The starting design is a helical minibinder of 94 residues, set against a DUF2087 domain-containing protein from Actinomycetes.

Target sequence: MFRPDLQDALRDRDAVLRSFLAADGTLTSIPTRIRKRLVVLDLLAQEFEPGEKYDETEVNNRLRAYHPDVAALRRYLVEEGFLERAEGRYWRSGGTVLD

Starting design: MSAEQLVEEAIRIARRIARSVRRGDAILANVSVVILKRLLARLREVGKIRRRFERAQRLLAEAEKVMKGNPEEAIRLAEEIAEELEEAKREVRQ

Predicted structure:
Amino acid sequence: MFRPDLQDALRDRDAVLRSFLAADGTLTSIPTRIRKRLVVLDLLAQEFEPGEKYDETEVNNRLRAYHPDVAALRRYLVEEGFLERAEGRYWRSGGTVLD
Amino acid sequence: MSAEQLVEEAIRIARRIARSVRRGDAILANVSVVILKRLLARLREVGKIRRRFERAQRLLAEAEKVMKGNPEEAIRLAEEIAEELEEAKREVRQ
């Protein structure tokens, strides 16, 4: 899915991720500014393979590796178009596709 | 999460280490190493076939050590971890 504000935000990807990731791989905080938040959400989206479906428990388990507020992360991923949700299932709908 | 599900996730993360190192994505590679360390520690606590998970942990420690200076060796080690875990998955299913 085309999203020009994500492509613009990703110009600063490594700098943003270095500022928000601790050495143990967790987020020190969830960014409050949308530009930085999009970069963090794009990293989190890598936990979900395009073409796969996940229930909410599986989504939460993968997000818990990054921050204890999994509900907020899940909500942001849906809000910003990285995941879609219907009938208790989630799937990748946006973000960087590696490979 | 069942032991089989944990092994499946560990395989995915081991393969992501290889891919991210190959692409030069050091941030994703380092995050993936941290996640795999946690998964392997958990698998050793609840799982069968302790020797395979211990070997995977040793391979991961070596991959982490060489990742910056010898990315081709880190890729090879990450792929070897995935192979160990595929065998572990088959044994858990039996």

Every structure and outcome here is a computed view of the interface, and none comes from a laboratory measurement. Residues belong to the binder unless marked as the target's.

On helix 1, Glu9 forms a salt bridge with target Arg62, and Arg12 with target Glu47, though each also lies near a like charge. Arg16 pairs with target Glu47 and hydrogen bonds to the backbone of target Gln46, while Arg23 rests on target Leu98. In the following loop, Asp25 pairs with target Arg13. On helix 2, Ile27 meets target Asp14 and Leu17, Leu28 meets target Leu98, and Val31 meets target Tyr66. Val34 and Arg38 reach target Asp24. This design is the first baseline, and a mutant replaces the baseline only by outranking it.

Q: Assume Val31 to Asp is introduced. Is binding predicted to drop?

A: Yes, it is predicted to drop. Val31 offers a nonpolar surface to target Tyr66. Asp keeps that contact and adds a hydrogen bond, but brings negative charge near target Glu47. The repulsion probably outweighs the new bond, and Val31 stays.

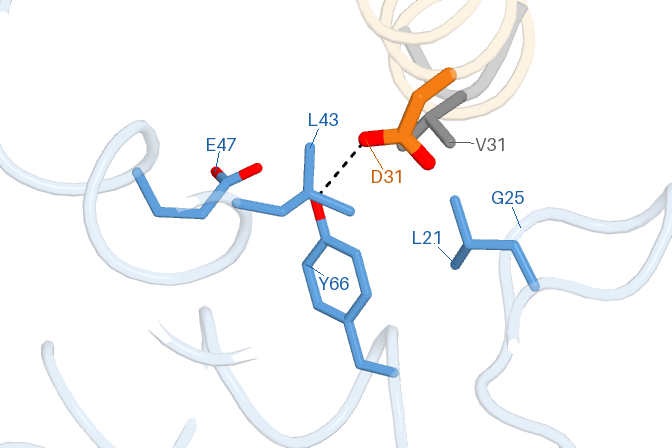
Val31 to Asp near target Glu47 and Tyr66, with the old side chain gray, the new one orange and target residues blue. Only one of the repeated predictions is pictured each time, with dashes for its possible hydrogen bonds; only those that persist from model to model count as bonds in the text.

Q: Does Asp25 to Ala weaken or strengthen predicted binding?

A: It weakens it greatly. Ala cannot form the loop's salt bridge with target Arg13, and the mutant has no reliable placement on the target. A lone methyl group may offer too little in exchange.

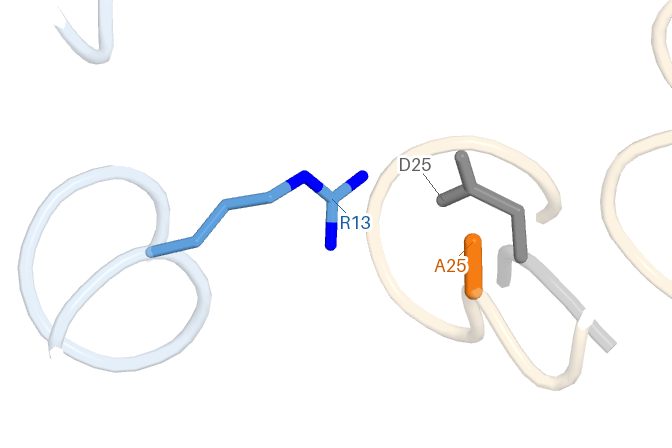
Asp25 to Ala beside target Arg13.

Q: Up, down or flat: modelled binding after Asn30 to Gln?

A: Flat. Neither amide holds a lasting target contact from this spot on helix 2. Ile27 picks up contact with target Arg18, to no evident benefit, so the baseline keeps Asn30.

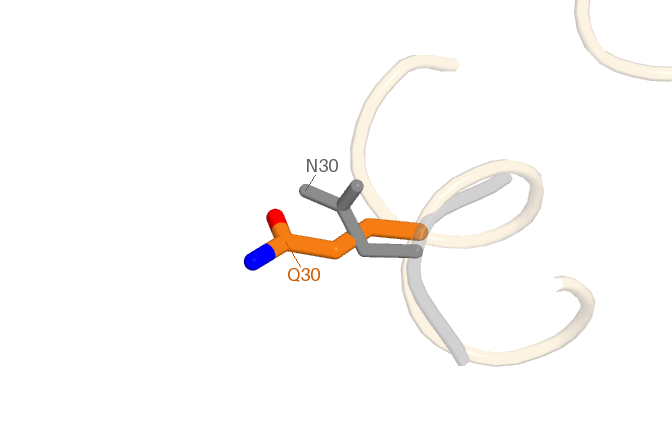
Asn30 to Gln, with no target residue close enough to draw.

Q: Is the computed effect of Glu9 to Tyr on affinity positive, negative or null?

A: Positive. Glu9 attracts target Arg62 but sits near the similarly charged target Glu47. Tyr suits both, lying against the arginine and hydrogen bonding to the glutamate, which plausibly turns a repulsion into an attraction. Arg12 also gains a salt bridge with target Glu52. Tyr9 joins the baseline.

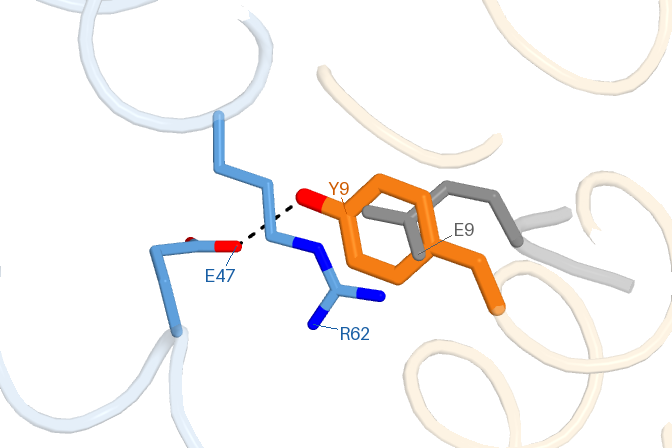
Glu9 to Tyr beside target Glu47 and Arg62.

Q: Is a mutant with Tyr9 to Phe and Ala61 to Val worth synthesizing for tighter binding?

A: No, it is predicted to bind far worse. Its position on the target becomes uncertain. Phe lacks the hydroxyl that bonds to target Glu47, while Ala61, on helix 3, has no regular target contact, so Val there might act through the fold. Either substitution could be responsible, and neither is kept.

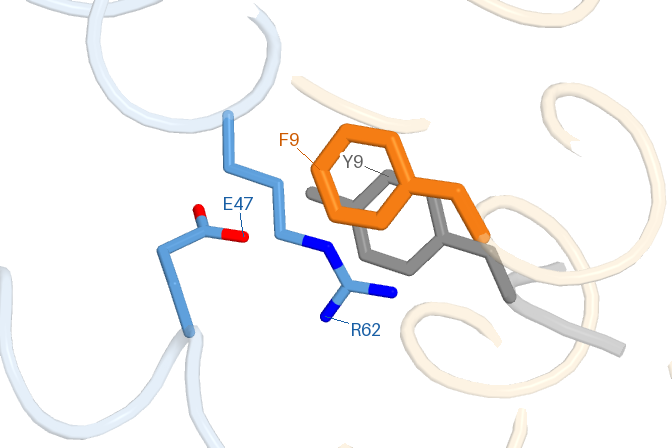
Tyr9 to Phe beside target Glu47 and Arg62.

Q: How would binding shift if the binder took on Arg12 to Glu?

A: It is expected to strengthen. In the baseline, Arg12 touches target Glu49 and pairs with target Glu52. Glu pairs with target Arg62 instead. It sits near the negative target Glu49, but Arg19 now forms a salt bridge with that residue, so the charges seem better matched overall. Glu12 is carried forward.

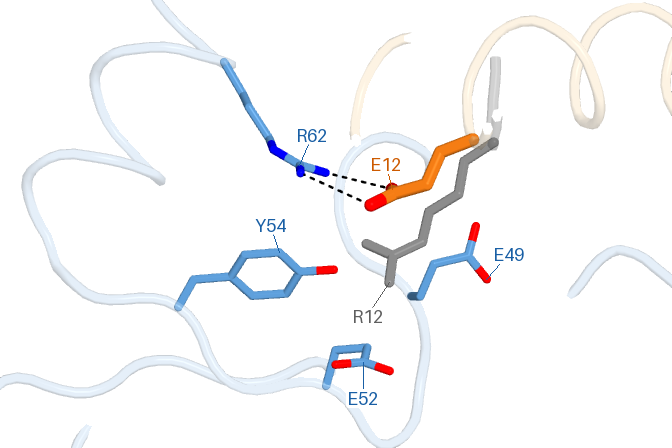
Arg12 to Glu among target Glu49, Glu52, Tyr54 and Arg62.

Q: Suppose Arg23 to Gly is introduced. Is binding predicted to fall?

A: No, it is predicted to stay level. Gly gives up the contact with target Leu98, which suggests that this contact contributes little. With nothing gained, Arg23 remains.

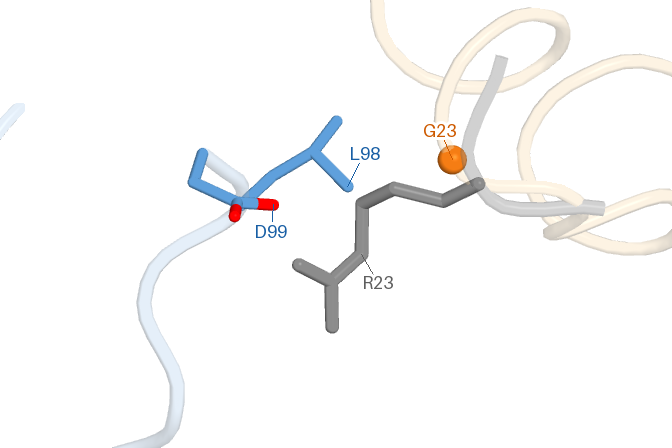
Arg23 to Gly near target Leu98 and Asp99.

Q: Does Asp25 to Glu strengthen or weaken modelled binding?

A: It weakens it. Both acids form a salt bridge with target Arg13, so the contacts do not explain the loss. The longer, more flexible acid may be costlier to hold in place.

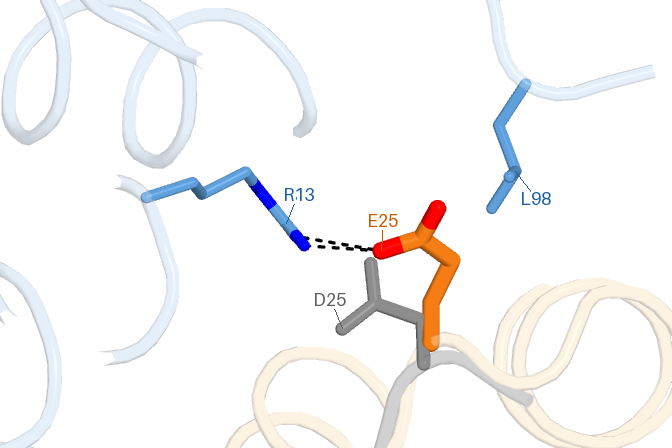
Asp25 to Glu near target Arg13 and Leu98.

Q: Up, down or flat: predicted binding after Arg16 to Asp?

A: Sharply down. Arg16 engages both the backbone of target Gln46 and the charge of target Glu47. Asp is short and negative, able to fill neither role, which probably explains why no dependable binding arrangement emerges.

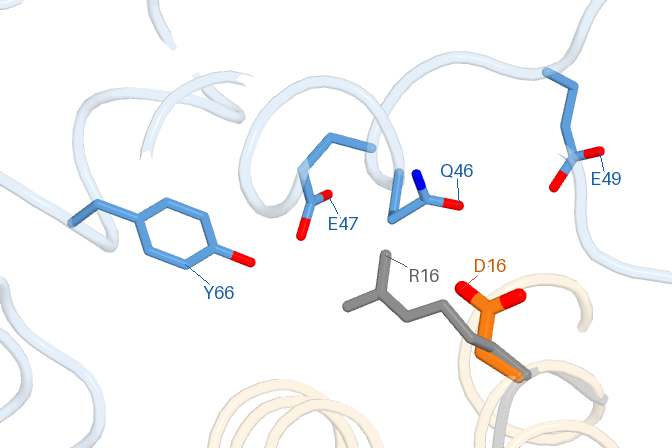
Arg16 to Asp, overlaid on the baseline's pose, near target Gln46, Glu47, Glu49 and Tyr66.

Q: Is the expected effect of Leu28 to Asp on affinity positive, negative or null?

A: Strongly negative. In the current baseline, Leu28 rests against target Gln46. Asp only grazes target Arg13, Leu43 and Gln46, and Arg16 loses its backbone hydrogen bond. Leucine's nonpolar bulk appears to fill this space and help seat Arg16.

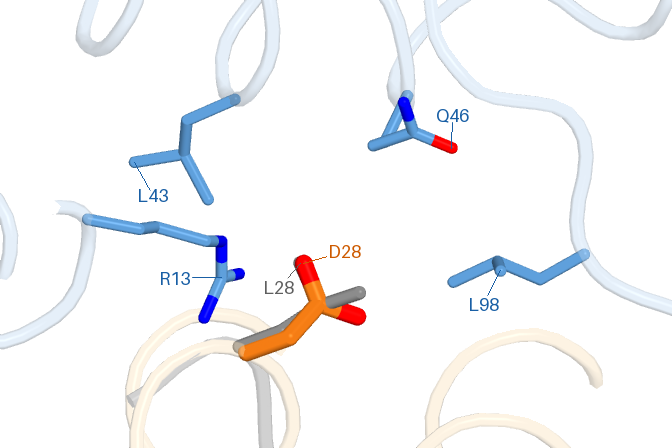
Leu28 to Asp among target Arg13, Leu43, Gln46 and Leu98.

Q: For tighter binding, is Leu28 to Pro together with Ile35 to Glu worth making?

A: No, predicted binding is much poorer. The baseline sets Leu28 against target Gln46 and Ile35 against target Tyr66, whereas the mutant cannot be placed with confidence. Pro may distort helix 2, and Glu puts charge where a nonpolar side chain meets a ring. Their effects cannot be separated here.

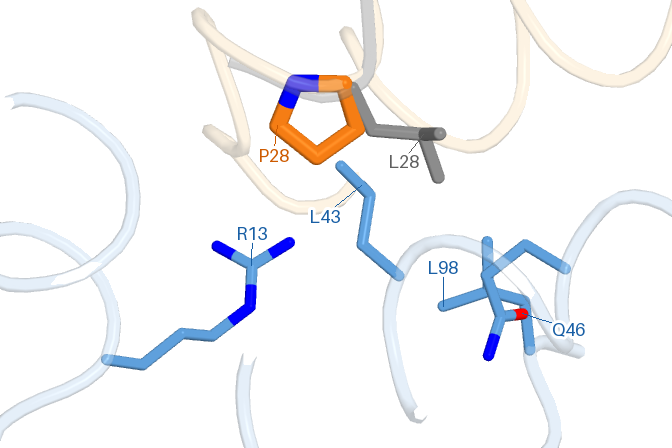
Leu28 to Pro, overlaid on the baseline's pose, near target Arg13, Leu43, Gln46 and Leu98.

Q: How would binding shift with Glu12 to Trp?

A: It is expected to stay about the same. Trp lies against target Glu47 and hydrogen bonds to target Glu49, but the salt bridge to target Arg62 disappears, as does the one from Arg19 to target Glu49. Gains and losses seem to cancel, and Glu12 stays.

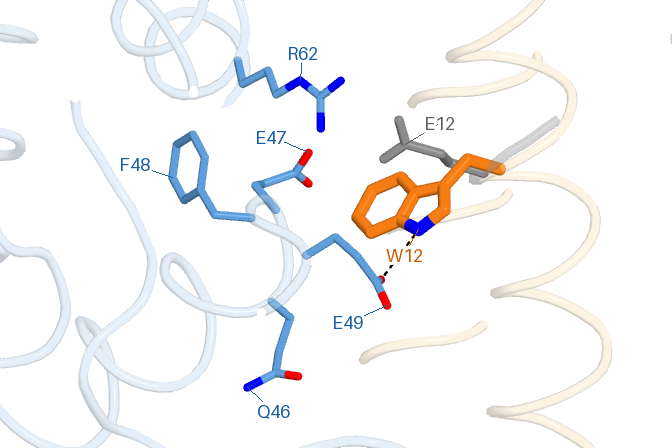
Glu12 to Trp near target Glu47, Glu49 and Arg62.

Q: Assume Phe53 to Ile is introduced. Is binding predicted to drop?

A: No, it is predicted to rise. Neither side chain makes a persistent target contact from helix 3, so the interface offers no explanation. Better packing within the binder is one possibility. Ile53 enters the baseline.

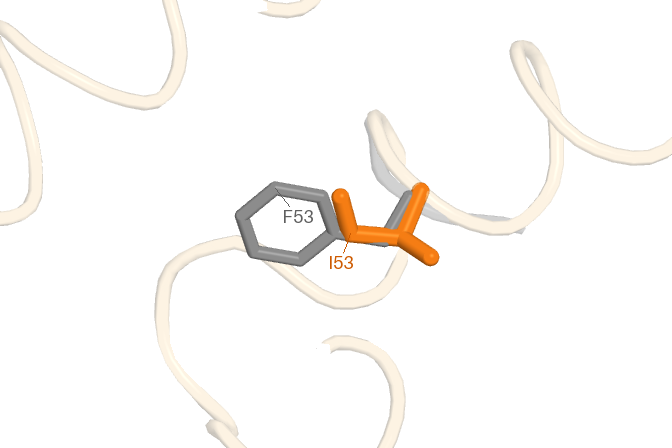
Phe53 to Ile, with no target residue near enough to show.

Q: Do Arg23 to Ile and Ile27 to Lys together weaken or strengthen computed binding?

A: They weaken it severely. Position 23 still touches target Leu98. Ile27 lies against target Asp14, Leu17 and Arg18, whereas Lys retains only the packing against the leucine and brings positive charge near the arginine. Since position 23 tolerates Gly, Lys27 is the likelier cause, though it is not tested alone.

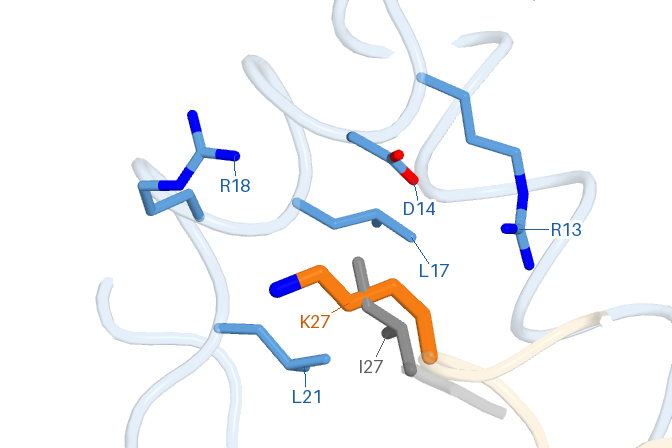
Ile27 to Lys near target Asp14, Leu17 and Arg18.

Q: Up, down or flat: expected binding after Leu28 to Val?

A: Down. Val loses the contact with target Gln46 and only brushes target Arg13 and Leu43. Arg16 again loses its backbone hydrogen bond, now lying against target Glu47 and near the positive target Arg62. Nonpolar character alone seems insufficient without leucine's reach.

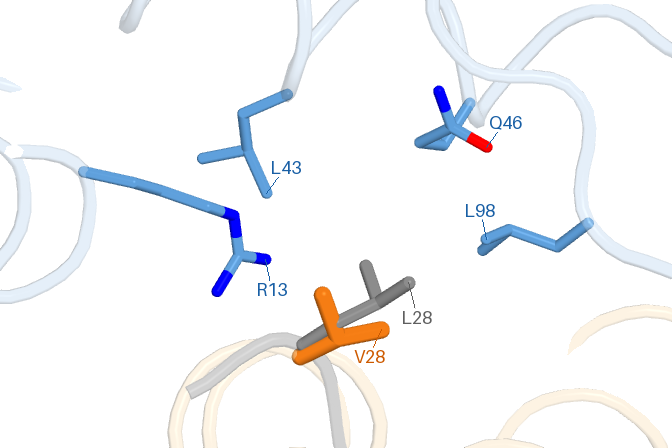
Leu28 to Val among target Arg13, Leu43, Gln46 and Leu98.

Q: Is the predicted effect of Asp25 to Tyr with Arg38 to Lys on affinity positive, negative or null?

A: Positive. Tyr trades the salt bridge for packing against target Arg13 and Leu17. Lys loses Arg38's hydrogen bond to the backbone of target Asp24, while Arg19 gains one to the backbone of target Leu98. The ring may supply a surface that Ala and Glu cannot, but neither substitution can be credited alone. Both are kept.

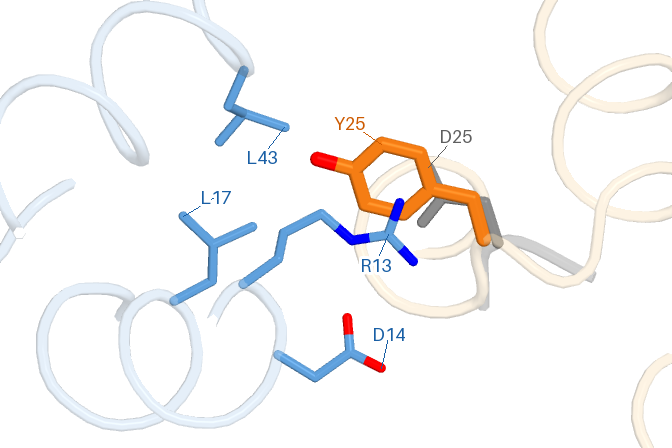
Asp25 to Tyr among target Arg13, Asp14, Leu17 and Leu43.

The best design overall carries Tyr9, Glu12, Tyr25, Lys38 and Ile53. It ranks far above the start, and its interface is predicted with confidence.

Final design: MSAEQLVEYAIEIARRIARSVRRGYAILANVSVVILKKLLARLREVGKIRRRIERAQRLLAEAEKVMKGNPEEAIRLAEEIAEELEEAKREVRQ

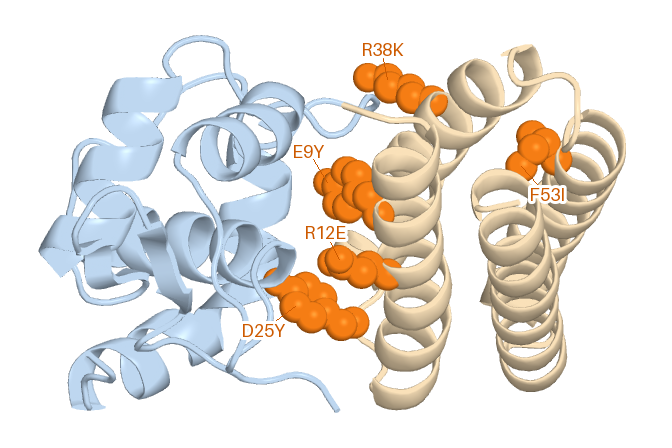
The final complex, with the target pale blue, the binder pale orange and side chains that differ from the start as orange spheres.

On helix 1, the predictions favor side chains matched to the target's mixed charges: Tyr9 at target Glu47 and Arg62, Arg16 at target Gln46 and Glu47, and Arg19 at target Glu49 and Leu98. Position 12 does about equally well with Glu or Trp, and position 23 can spare its side chain.

Along the loop and helix 2, they favor packing: Tyr25 (tested only with Lys38) and Ile27 around target Leu17, Leu28 at target Leu43 and Gln46, and Val31 and Ile35 on target Tyr66. Away from the interface, they prefer Ile to Phe at 53. They disfavor Asp at 16, 28 or 31, a shorter side chain at 28, Ala or Glu at 25, and probably positive charge at 27.